The target is YlmA, a putative ABC transporter ATP-binding protein from Sedimentisphaera cyanobacteriorum, possibly represented here by just one domain. The site centres on leucine-rich strands, bordered by helices and charged loops.

Target sequence: MMMCLLLRAVAGEPKLLLLDEPASGLDMYNRAIVLDFIKRLSNDKRAILSVTHHLEELPEELDLVAVLKHGRQLRTGAPENVLTDSVLSETFSCRVEVIKSKGRYLANAFLE

Starting sequence of the 81-residue minibinder: SSLSKALKELAKELGVEVIGSDDKVAVALDATKLDKFLEFVKKKSKESKRSIFEVIVNIFEEKPKKKKKSFYGFKVAILVA

Backbone model:
């Protein structure tokens, strides 16, 4: 479980924490637990970088989001400017509708 | 994932532990490793056509625009399509 891994990672009081797909493959409940824990790890004494392939796995309270398409940077900026219908529609090459709820993001994709 | 492989290589170069498995990887760096981290990522961005390393370089070399004067306290995500 990712929780034990995260606890080990912060035991040494790191200044930079790099996470590759920390919430990947988890059910809704366990994903919420991991994302909440990552939220709690945020503080002024460390930086956190997370990488994911799914919008619903993004941690809360992000300062910056970068979106990659075909291995290239498409857009980088504040979440409100990047995690939008237009940007994500271009990113995933389909019509995407983004829903934000209490700091979390969801999306539907349509092939029209 | 390719980032997991890169993180394992980074950890070996810096002499730090890789935490996790092939699918979920974490690397934790103290202040003494940050310069070497940036040097490693810069090197990889020049060696690879994949821009994830270039993105990381850009994120950590760009000064915060808010009241923070360093990247400490920054929470950043990369969404890969």
């Amino acid at each position: 479980m990712m929780m034990c891994l995260l606890l080990r990672a912060v035991a040494g009081e790191p200044k930079l924490l790099l996470l590759d797909e920390p919430a990947s493959g988890l059910d809704m409940y366990n994903r919420a637990i991991v994302l909440d824990f990552i939220k709690r790890l945020s503080n002024d004494k460390r930086a956190i970088l997370s990488v994911t392939h799914h919008l619903e796995e993004l941690p809360e309270e992000l300062d910056l989001v970068a979106v990659l398409k075909h291995g290239r940077q498409l857009r980088t900026g504040a979440p409100e400017n990047v995690l939008t219908d237009s940007v994500l529609s271009e990113t995933f090459s389909c019509r995407v509708e983004v829903i934000k709820s209490k700091g979390r993001y969801l999306a539907n994709a349509f092939l029209e | 994932s390719s980032l997991s492989k890169a993180l394992k290589e980074l950890a070996k170069e810096l002499g730090v532990e890789v935490i996790g498995s092939d699918d979920k990887v974490a690397v934790a760096l103290d202040a003494t490793k940050l310069d070497k981290f940036l040097e490693f990522v810069k090197k990889k961005s020049k060696e690879s056509k994949r821009s994830i390393f270039e993105v990381i370089v850009n994120i950590f070399e760009e000064k915060p625009k808010k009241k923070k004067k360093s990247f400490y306290g920054f929470k950043v995500a990369i969404l890969v399509a």

Every structure and binding outcome here is a computer prediction, with no laboratory measurement behind it.

Initially, the binder's first strand pairs with the target strand from Lys15 to Asp20, while its second pairs with both Ala47 to Thr52 and Leu64 to Lys69 of the target. Its helices cover the greasy side chains of these strands. Each design edits the parent sequence, meaning the best binder so far, and is compared with it.

What does p.Leu3Arg + p.Leu10Phe do in the binder's first helix?

Result: Predicted binding is far weaker, and no reliable complex emerges. In the parent, Leu3 rests against target Asp20 and Val51, while Leu10 only grazes target Leu18. A charge beside the valine or a bulky ring near the leucine could be responsible. Neither edit is kept.

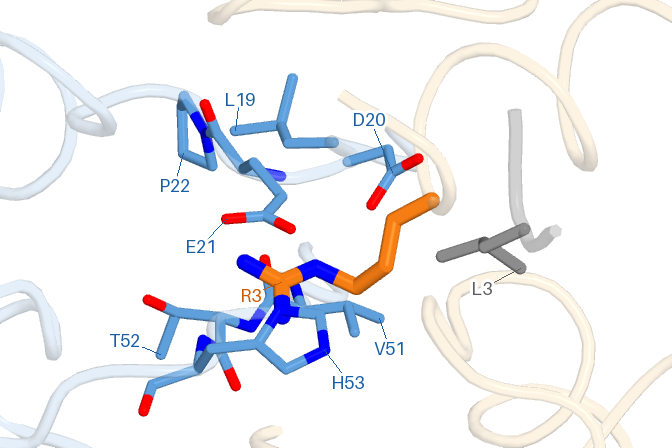
p.Leu3Arg laid onto the parent's pose near target Asp20 and Val51, with the old side chain gray, the new one orange and target residues blue. Dashes in these pictures mark polar contacts in a single prediction; only those that persist from model to model count as bonds in the text.

How does p.Ala28Ile + p.Leu79Met fare, with an edit in each strand?

Result: Computed binding goes down sharply, leaving no dependable pose. Ala28 sits against target Ala9 and Pro14, where a branched isoleucine may not fit. Leu79 lies among target Thr52, His53, His54, Leu55 and Val67. The effects cannot be separated, and both edits are dropped.

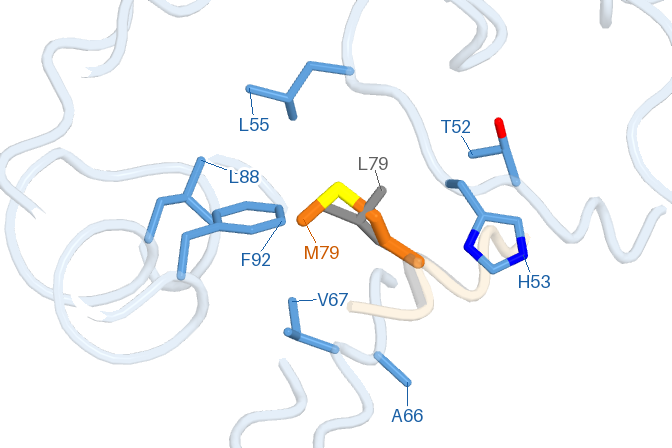
p.Leu79Met among target Thr52, His53, Leu55 and Val67.

What follows from p.Ser51Pro, in the loop before the third helix?

Result: Predicted affinity is essentially unchanged. Ser51 hydrogen-bonds to the backbone of target Gly71 and Arg72. Proline, which has no hydrogen to donate, simply leans on Gly71, suggesting that those bonds are dispensable. The parent sequence stays.

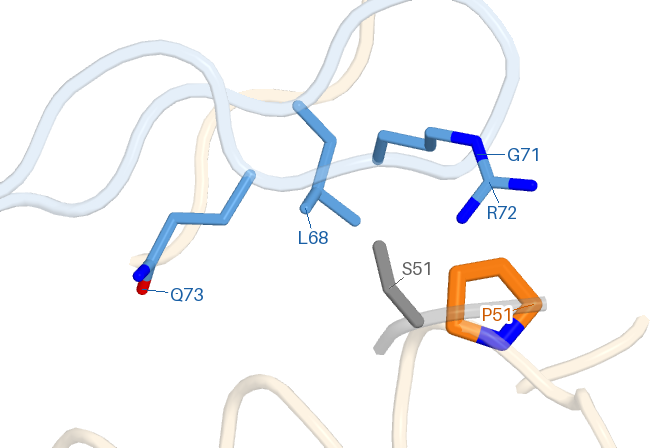
p.Ser51Pro beside target Gly71 and Arg72.

What is the effect of p.Leu7Arg, in the first helix?

Result: The design is predicted to bind much more weakly, with no trustworthy placement on the target. Leu7 covers target Leu18. Arginine probably forces a charge into a hydrophobic contact, where it would give up water with little in return. Leucine stays.

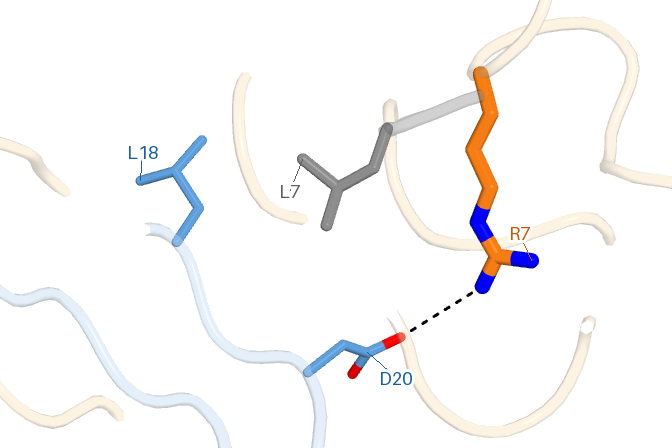
p.Leu7Arg near target Leu18 and Asp20.

How does p.Ile19Tyr + p.Ala77Leu compare?

Result: Computed binding holds about level. In the loop before the first strand, Tyr19 touches target Arg8 and Ala9, where isoleucine touches Leu5 and Ala9. In the second strand, Leu77 keeps alanine's contact with target Leu62 and adds Ser50, Pro59 and Val65. Meanwhile binder Val27 and Leu79 lose some packing, which may offset the gain. Neither edit is adopted.

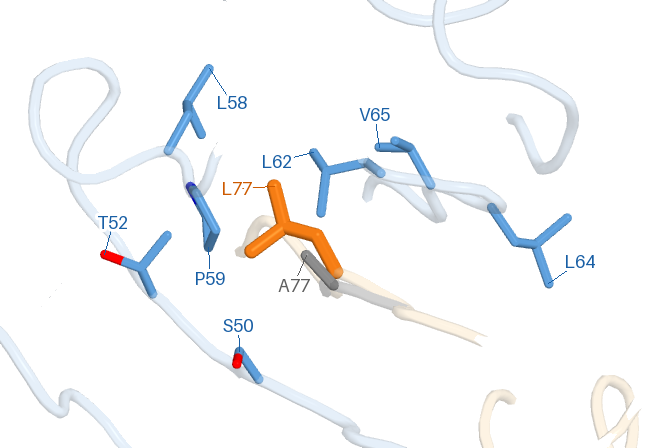
p.Ala77Leu among target Ser50, Pro59, Leu62 and Val65.

What happens with p.Leu7Gln + p.Phe37Trp, in the first and second helices?

Result: Predicted affinity decreases steeply, and the complex cannot be modelled reliably. Both original residues touch target Leu18, and Phe37 also covers Leu16. Polar glutamine fits the idea that position 7 needs a greasy side chain, although the larger tryptophan may contribute. Both edits are discarded.

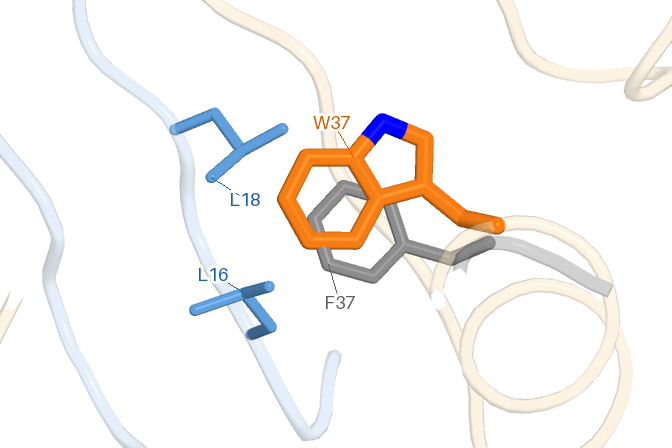
p.Phe37Trp next to target Leu16 and Leu18.

What does p.Asp30Pro do, between the first strand and second helix?

Result: Predicted binding is stronger. Aspartate and proline alike only brush target Lys15, so the contacts do not explain it. Proline restricts the backbone and may hold this loop in a useful shape. This design becomes the parent sequence.

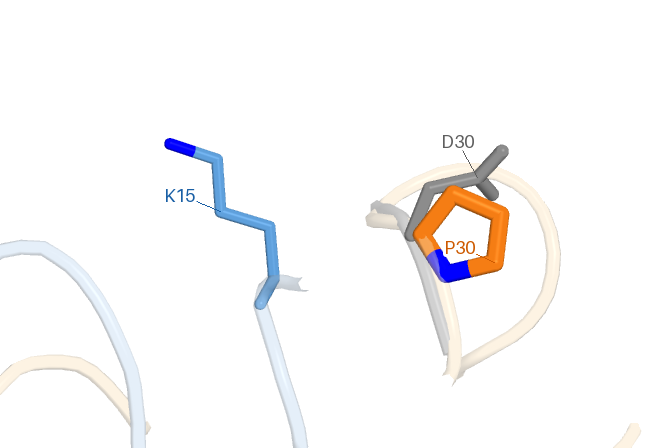
p.Asp30Pro near target Lys15.

How does p.Ile19Leu + p.Leu79Asp change things?

Result: The design is predicted to bind more tightly. Leu19 keeps target Arg8 and Ala9 but lets go of Leu5. Leu79 pairs its backbone with target Ala66 and Leu68 and packs against Leu55, Val67 and Phe92, among others. Asp79 instead makes backbone bonds to target Thr52 and His53.

This switch suggests that the second strand slides by one residue, moving position 79 out of a greasy pocket that would suit aspartate poorly. Binder Ile59, Glu62 and Pro64 also gain contacts, while Ala31, Ile52 and Val55 lose some. Neither edit is tested alone, and both enter the parent sequence.

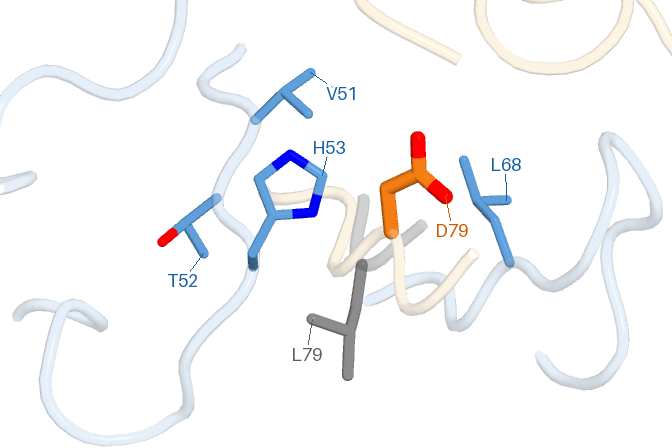
p.Leu79Asp near target Thr52, His53 and Leu68, with the old binder laid onto the new pose.

What comes of p.Asp79Glu at that same position?

Result: Predicted affinity barely moves. Glutamate preserves the charge and the backbone bonds to target Thr52 and His53, and its extra length reaches Leu68. Other contacts shift in both directions. Either acid appears acceptable, and aspartate remains.

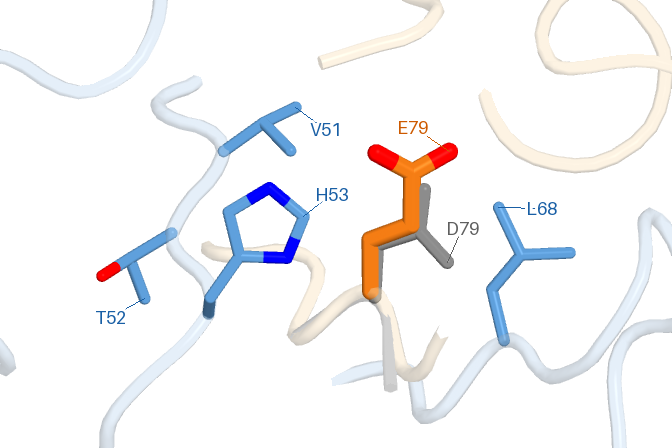
p.Asp79Glu beside target Thr52, His53 and Leu68.

How does p.Leu3Met + p.Phe74Val fare, in the first helix and second strand?

Result: Computed binding goes up. Met3 retains leucine's contacts with target Asp20 and Val51 and extends to Leu49. Val74 gives up phenylalanine's reach to target Ile38 and Pro59 but keeps Ser42, Ile48, Leu62 and the backbone bonds to Asp63 and Leu64. Binder Val76 now meets target Pro59.

Flexible methionine may fill its space better, and valine generally favors strands, but their shares of the gain are unknown. Both are carried forward.

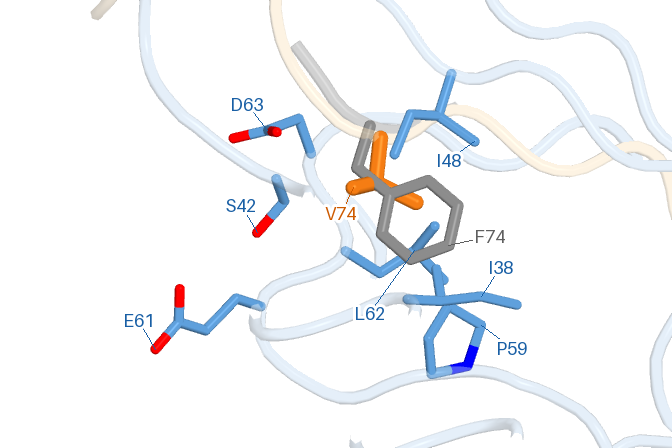
p.Phe74Val among target Ile38, Ser42, Ile48, Pro59 and Leu62.

What about p.Leu29Val + p.Ala31Glu, in the first strand and second helix?

Result: Predicted binding is much the same. Val29, like leucine, pairs with the backbone of target Lys15 and Leu16 and packs against Leu16. Glu31, like alanine, touches Lys15, with no salt bridge appearing despite the opposite charges. The parent sequence is retained.

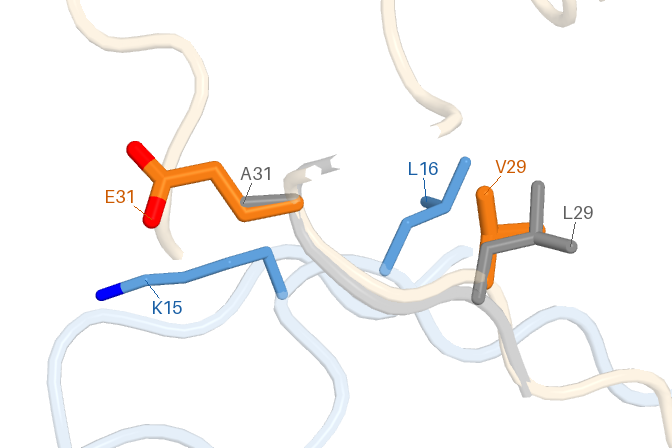
p.Leu29Val + p.Ala31Glu alongside target Lys15 and Leu16.

What does p.Gly20Glu + p.Lys75Arg do, in a loop and the second strand?

Result: Computed binding stays about where it is. Position 20 hardly reaches target Leu5 in either form. Arg75 reproduces lysine's backbone bonds to target Ile48 and Ser50 and its contact with Leu64, as is reasonable for a similarly long, positive side chain. Neither edit is kept.

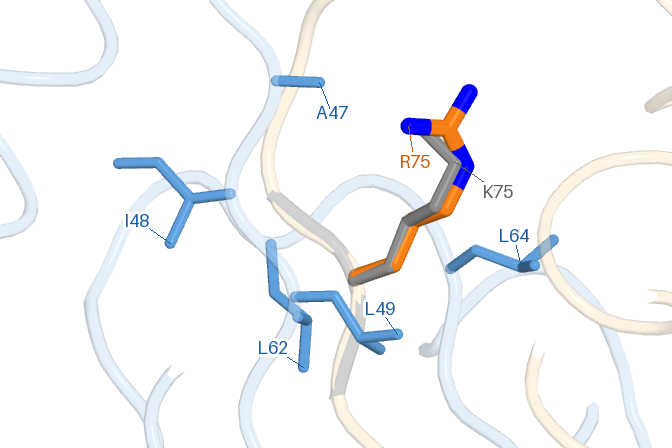
p.Lys75Arg near target Ile48, Leu49 and Leu64.

How does the second strand respond to p.Ile78Val?

Result: The design is predicted to bind about as tightly as its parent. The shorter valine loses isoleucine's packing against target Leu55, Leu58 and Val65 but keeps the backbone bonds to Ala66 and Leu68. Pairing may matter more here than filling the pocket. Isoleucine stays.

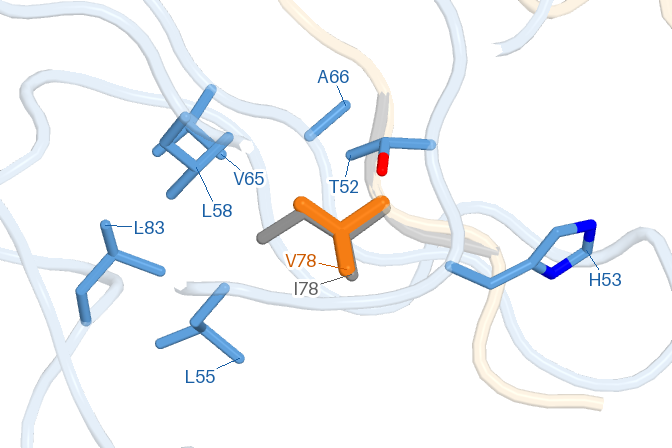
p.Ile78Val facing target Leu55, Leu58 and Val65.

What follows from the loop edits p.Gly20Glu + p.Tyr72Asn?

Result: Predicted affinity shows no real change. Glu20 skims target Leu5 and Arg8. Asn72 keeps tyrosine's contacts with target Asp44, Lys45 and Arg46, adding hydrogen bonds to Lys15 and the Asp44 backbone. At this polar edge, such bonds may merely replace bonds to water. The edits are set aside.

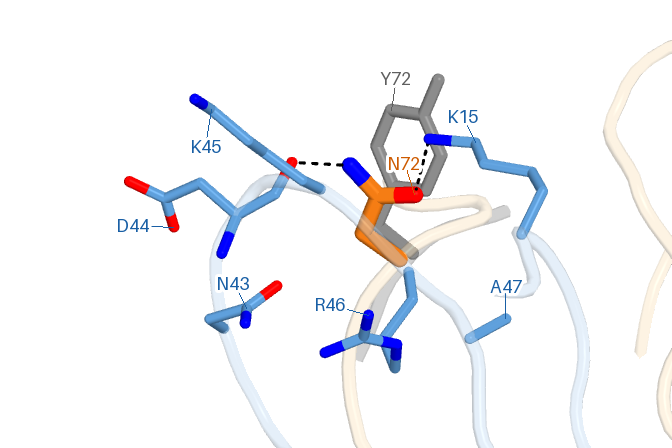
p.Tyr72Asn near target Lys15, Asp44, Lys45 and Arg46.

What is the effect of p.Phe71Met + p.Val74Lys, before and within the second strand?

Result: Computed binding goes down. Phe71 covers target Leu16 and Ala47, whereas methionine scarcely reaches Ala47. Lys74 loses valine's packing and its backbone bonds to target Asp63 and Leu64, only brushing Ile48 and Asp63. A charge probably suits this largely hydrophobic spot poorly, though losing the ring could also matter. The parent sequence stands.

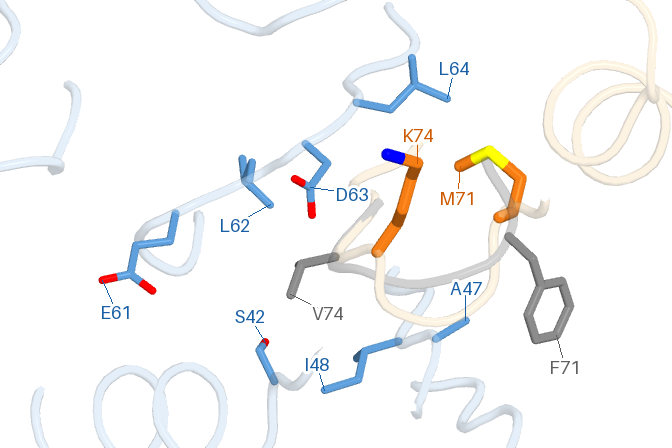
p.Phe71Met + p.Val74Lys near target Ala47, Ile48, Leu62 and Asp63.

How does p.Ser4Glu + p.Ala26Glu fare, in the first helix and first strand?

Result: Predicted binding is far weaker, with no convincing docked structure. Ser4 hydrogen-bonds to target Asp20, which would tend to repel glutamate. Ala26 lies against target Leu5, an awkward place for a long, charged group. Either could explain the drop, and neither is kept.

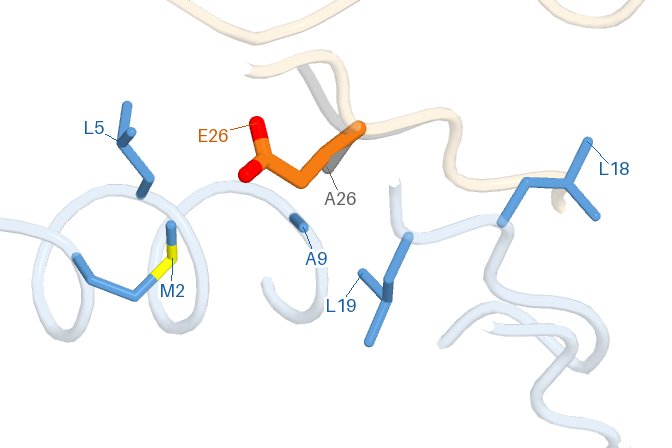
p.Ala26Glu near target Met2, Leu5 and Ala9.

What does p.Ala28Ser + p.Glu62Gln do, in the first strand and the loop after the third helix?

Result: Computed binding is little altered. Serine is small enough to keep alanine's contacts with target Ala9 and Pro14, and it adds a hydrogen bond to the Ala9 backbone. Gln62 touches target Leu64 and Thr76 just as glutamate does, so that charge seems unimportant. The parent sequence is unchanged.

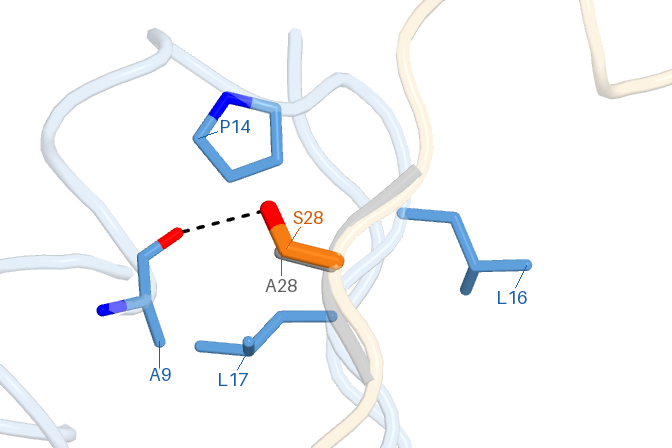
p.Ala28Ser beside target Ala9 and Pro14.

The best design overall carries p.Leu3Met + p.Ile19Leu + p.Asp30Pro + p.Phe74Val + p.Leu79Asp. It is predicted to bind far more tightly than the starting binder, through a confidently modelled interface.

Final sequence: SSMSKALKELAKELGVEVLGSDDKVAVALPATKLDKFLEFVKKKSKESKRSIFEVIVNIFEEKPKKKKKSFYGVKVAIDVA

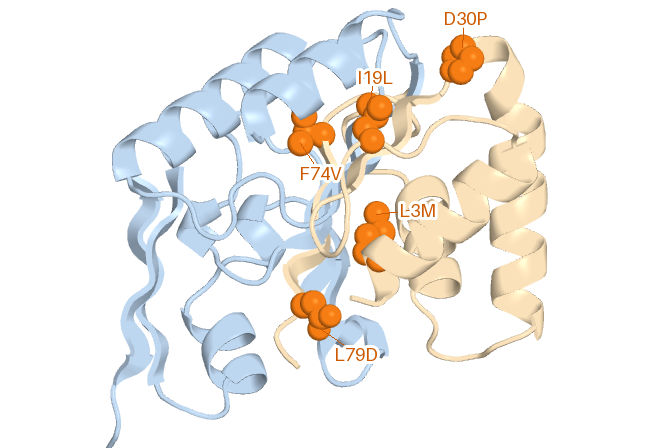
The whole final complex, with the target pale blue, the binder pale orange and side chains that differ from the start as orange spheres.

For this target, the predictions favor backbone pairing under a hydrophobic cover. Binder Val25, Val27 and Leu29 pair with the target strand from Lys15 to Asp20. Binder positions 73 to 81 pair alternately with target Arg46 to Thr52 and Asp63 to His70. Binder Met3, Leu7, Phe37, Ile56, Ile59, Phe60 and Phe71 shield target Leu16, Leu18, Leu49, Val51 and Leu64, although only Leu7 is tested by itself.

The favored binder also has serine at 4 facing target Asp20, small residues at 26 and 28, proline at 30, a compact hydrophobic residue at 74 and an acid at 79. Positions 20, 31, 51, 62 and 72 appear tolerant, and extra contacts alone do not reliably raise predicted affinity.

The clearest thing to avoid is a charge at binder position 7. Paired edits also cast suspicion on glutamine there, on charges at 3, 4, 26 and 74, on added bulk at 10, 28 and 37, and on methionine at 71 and 79.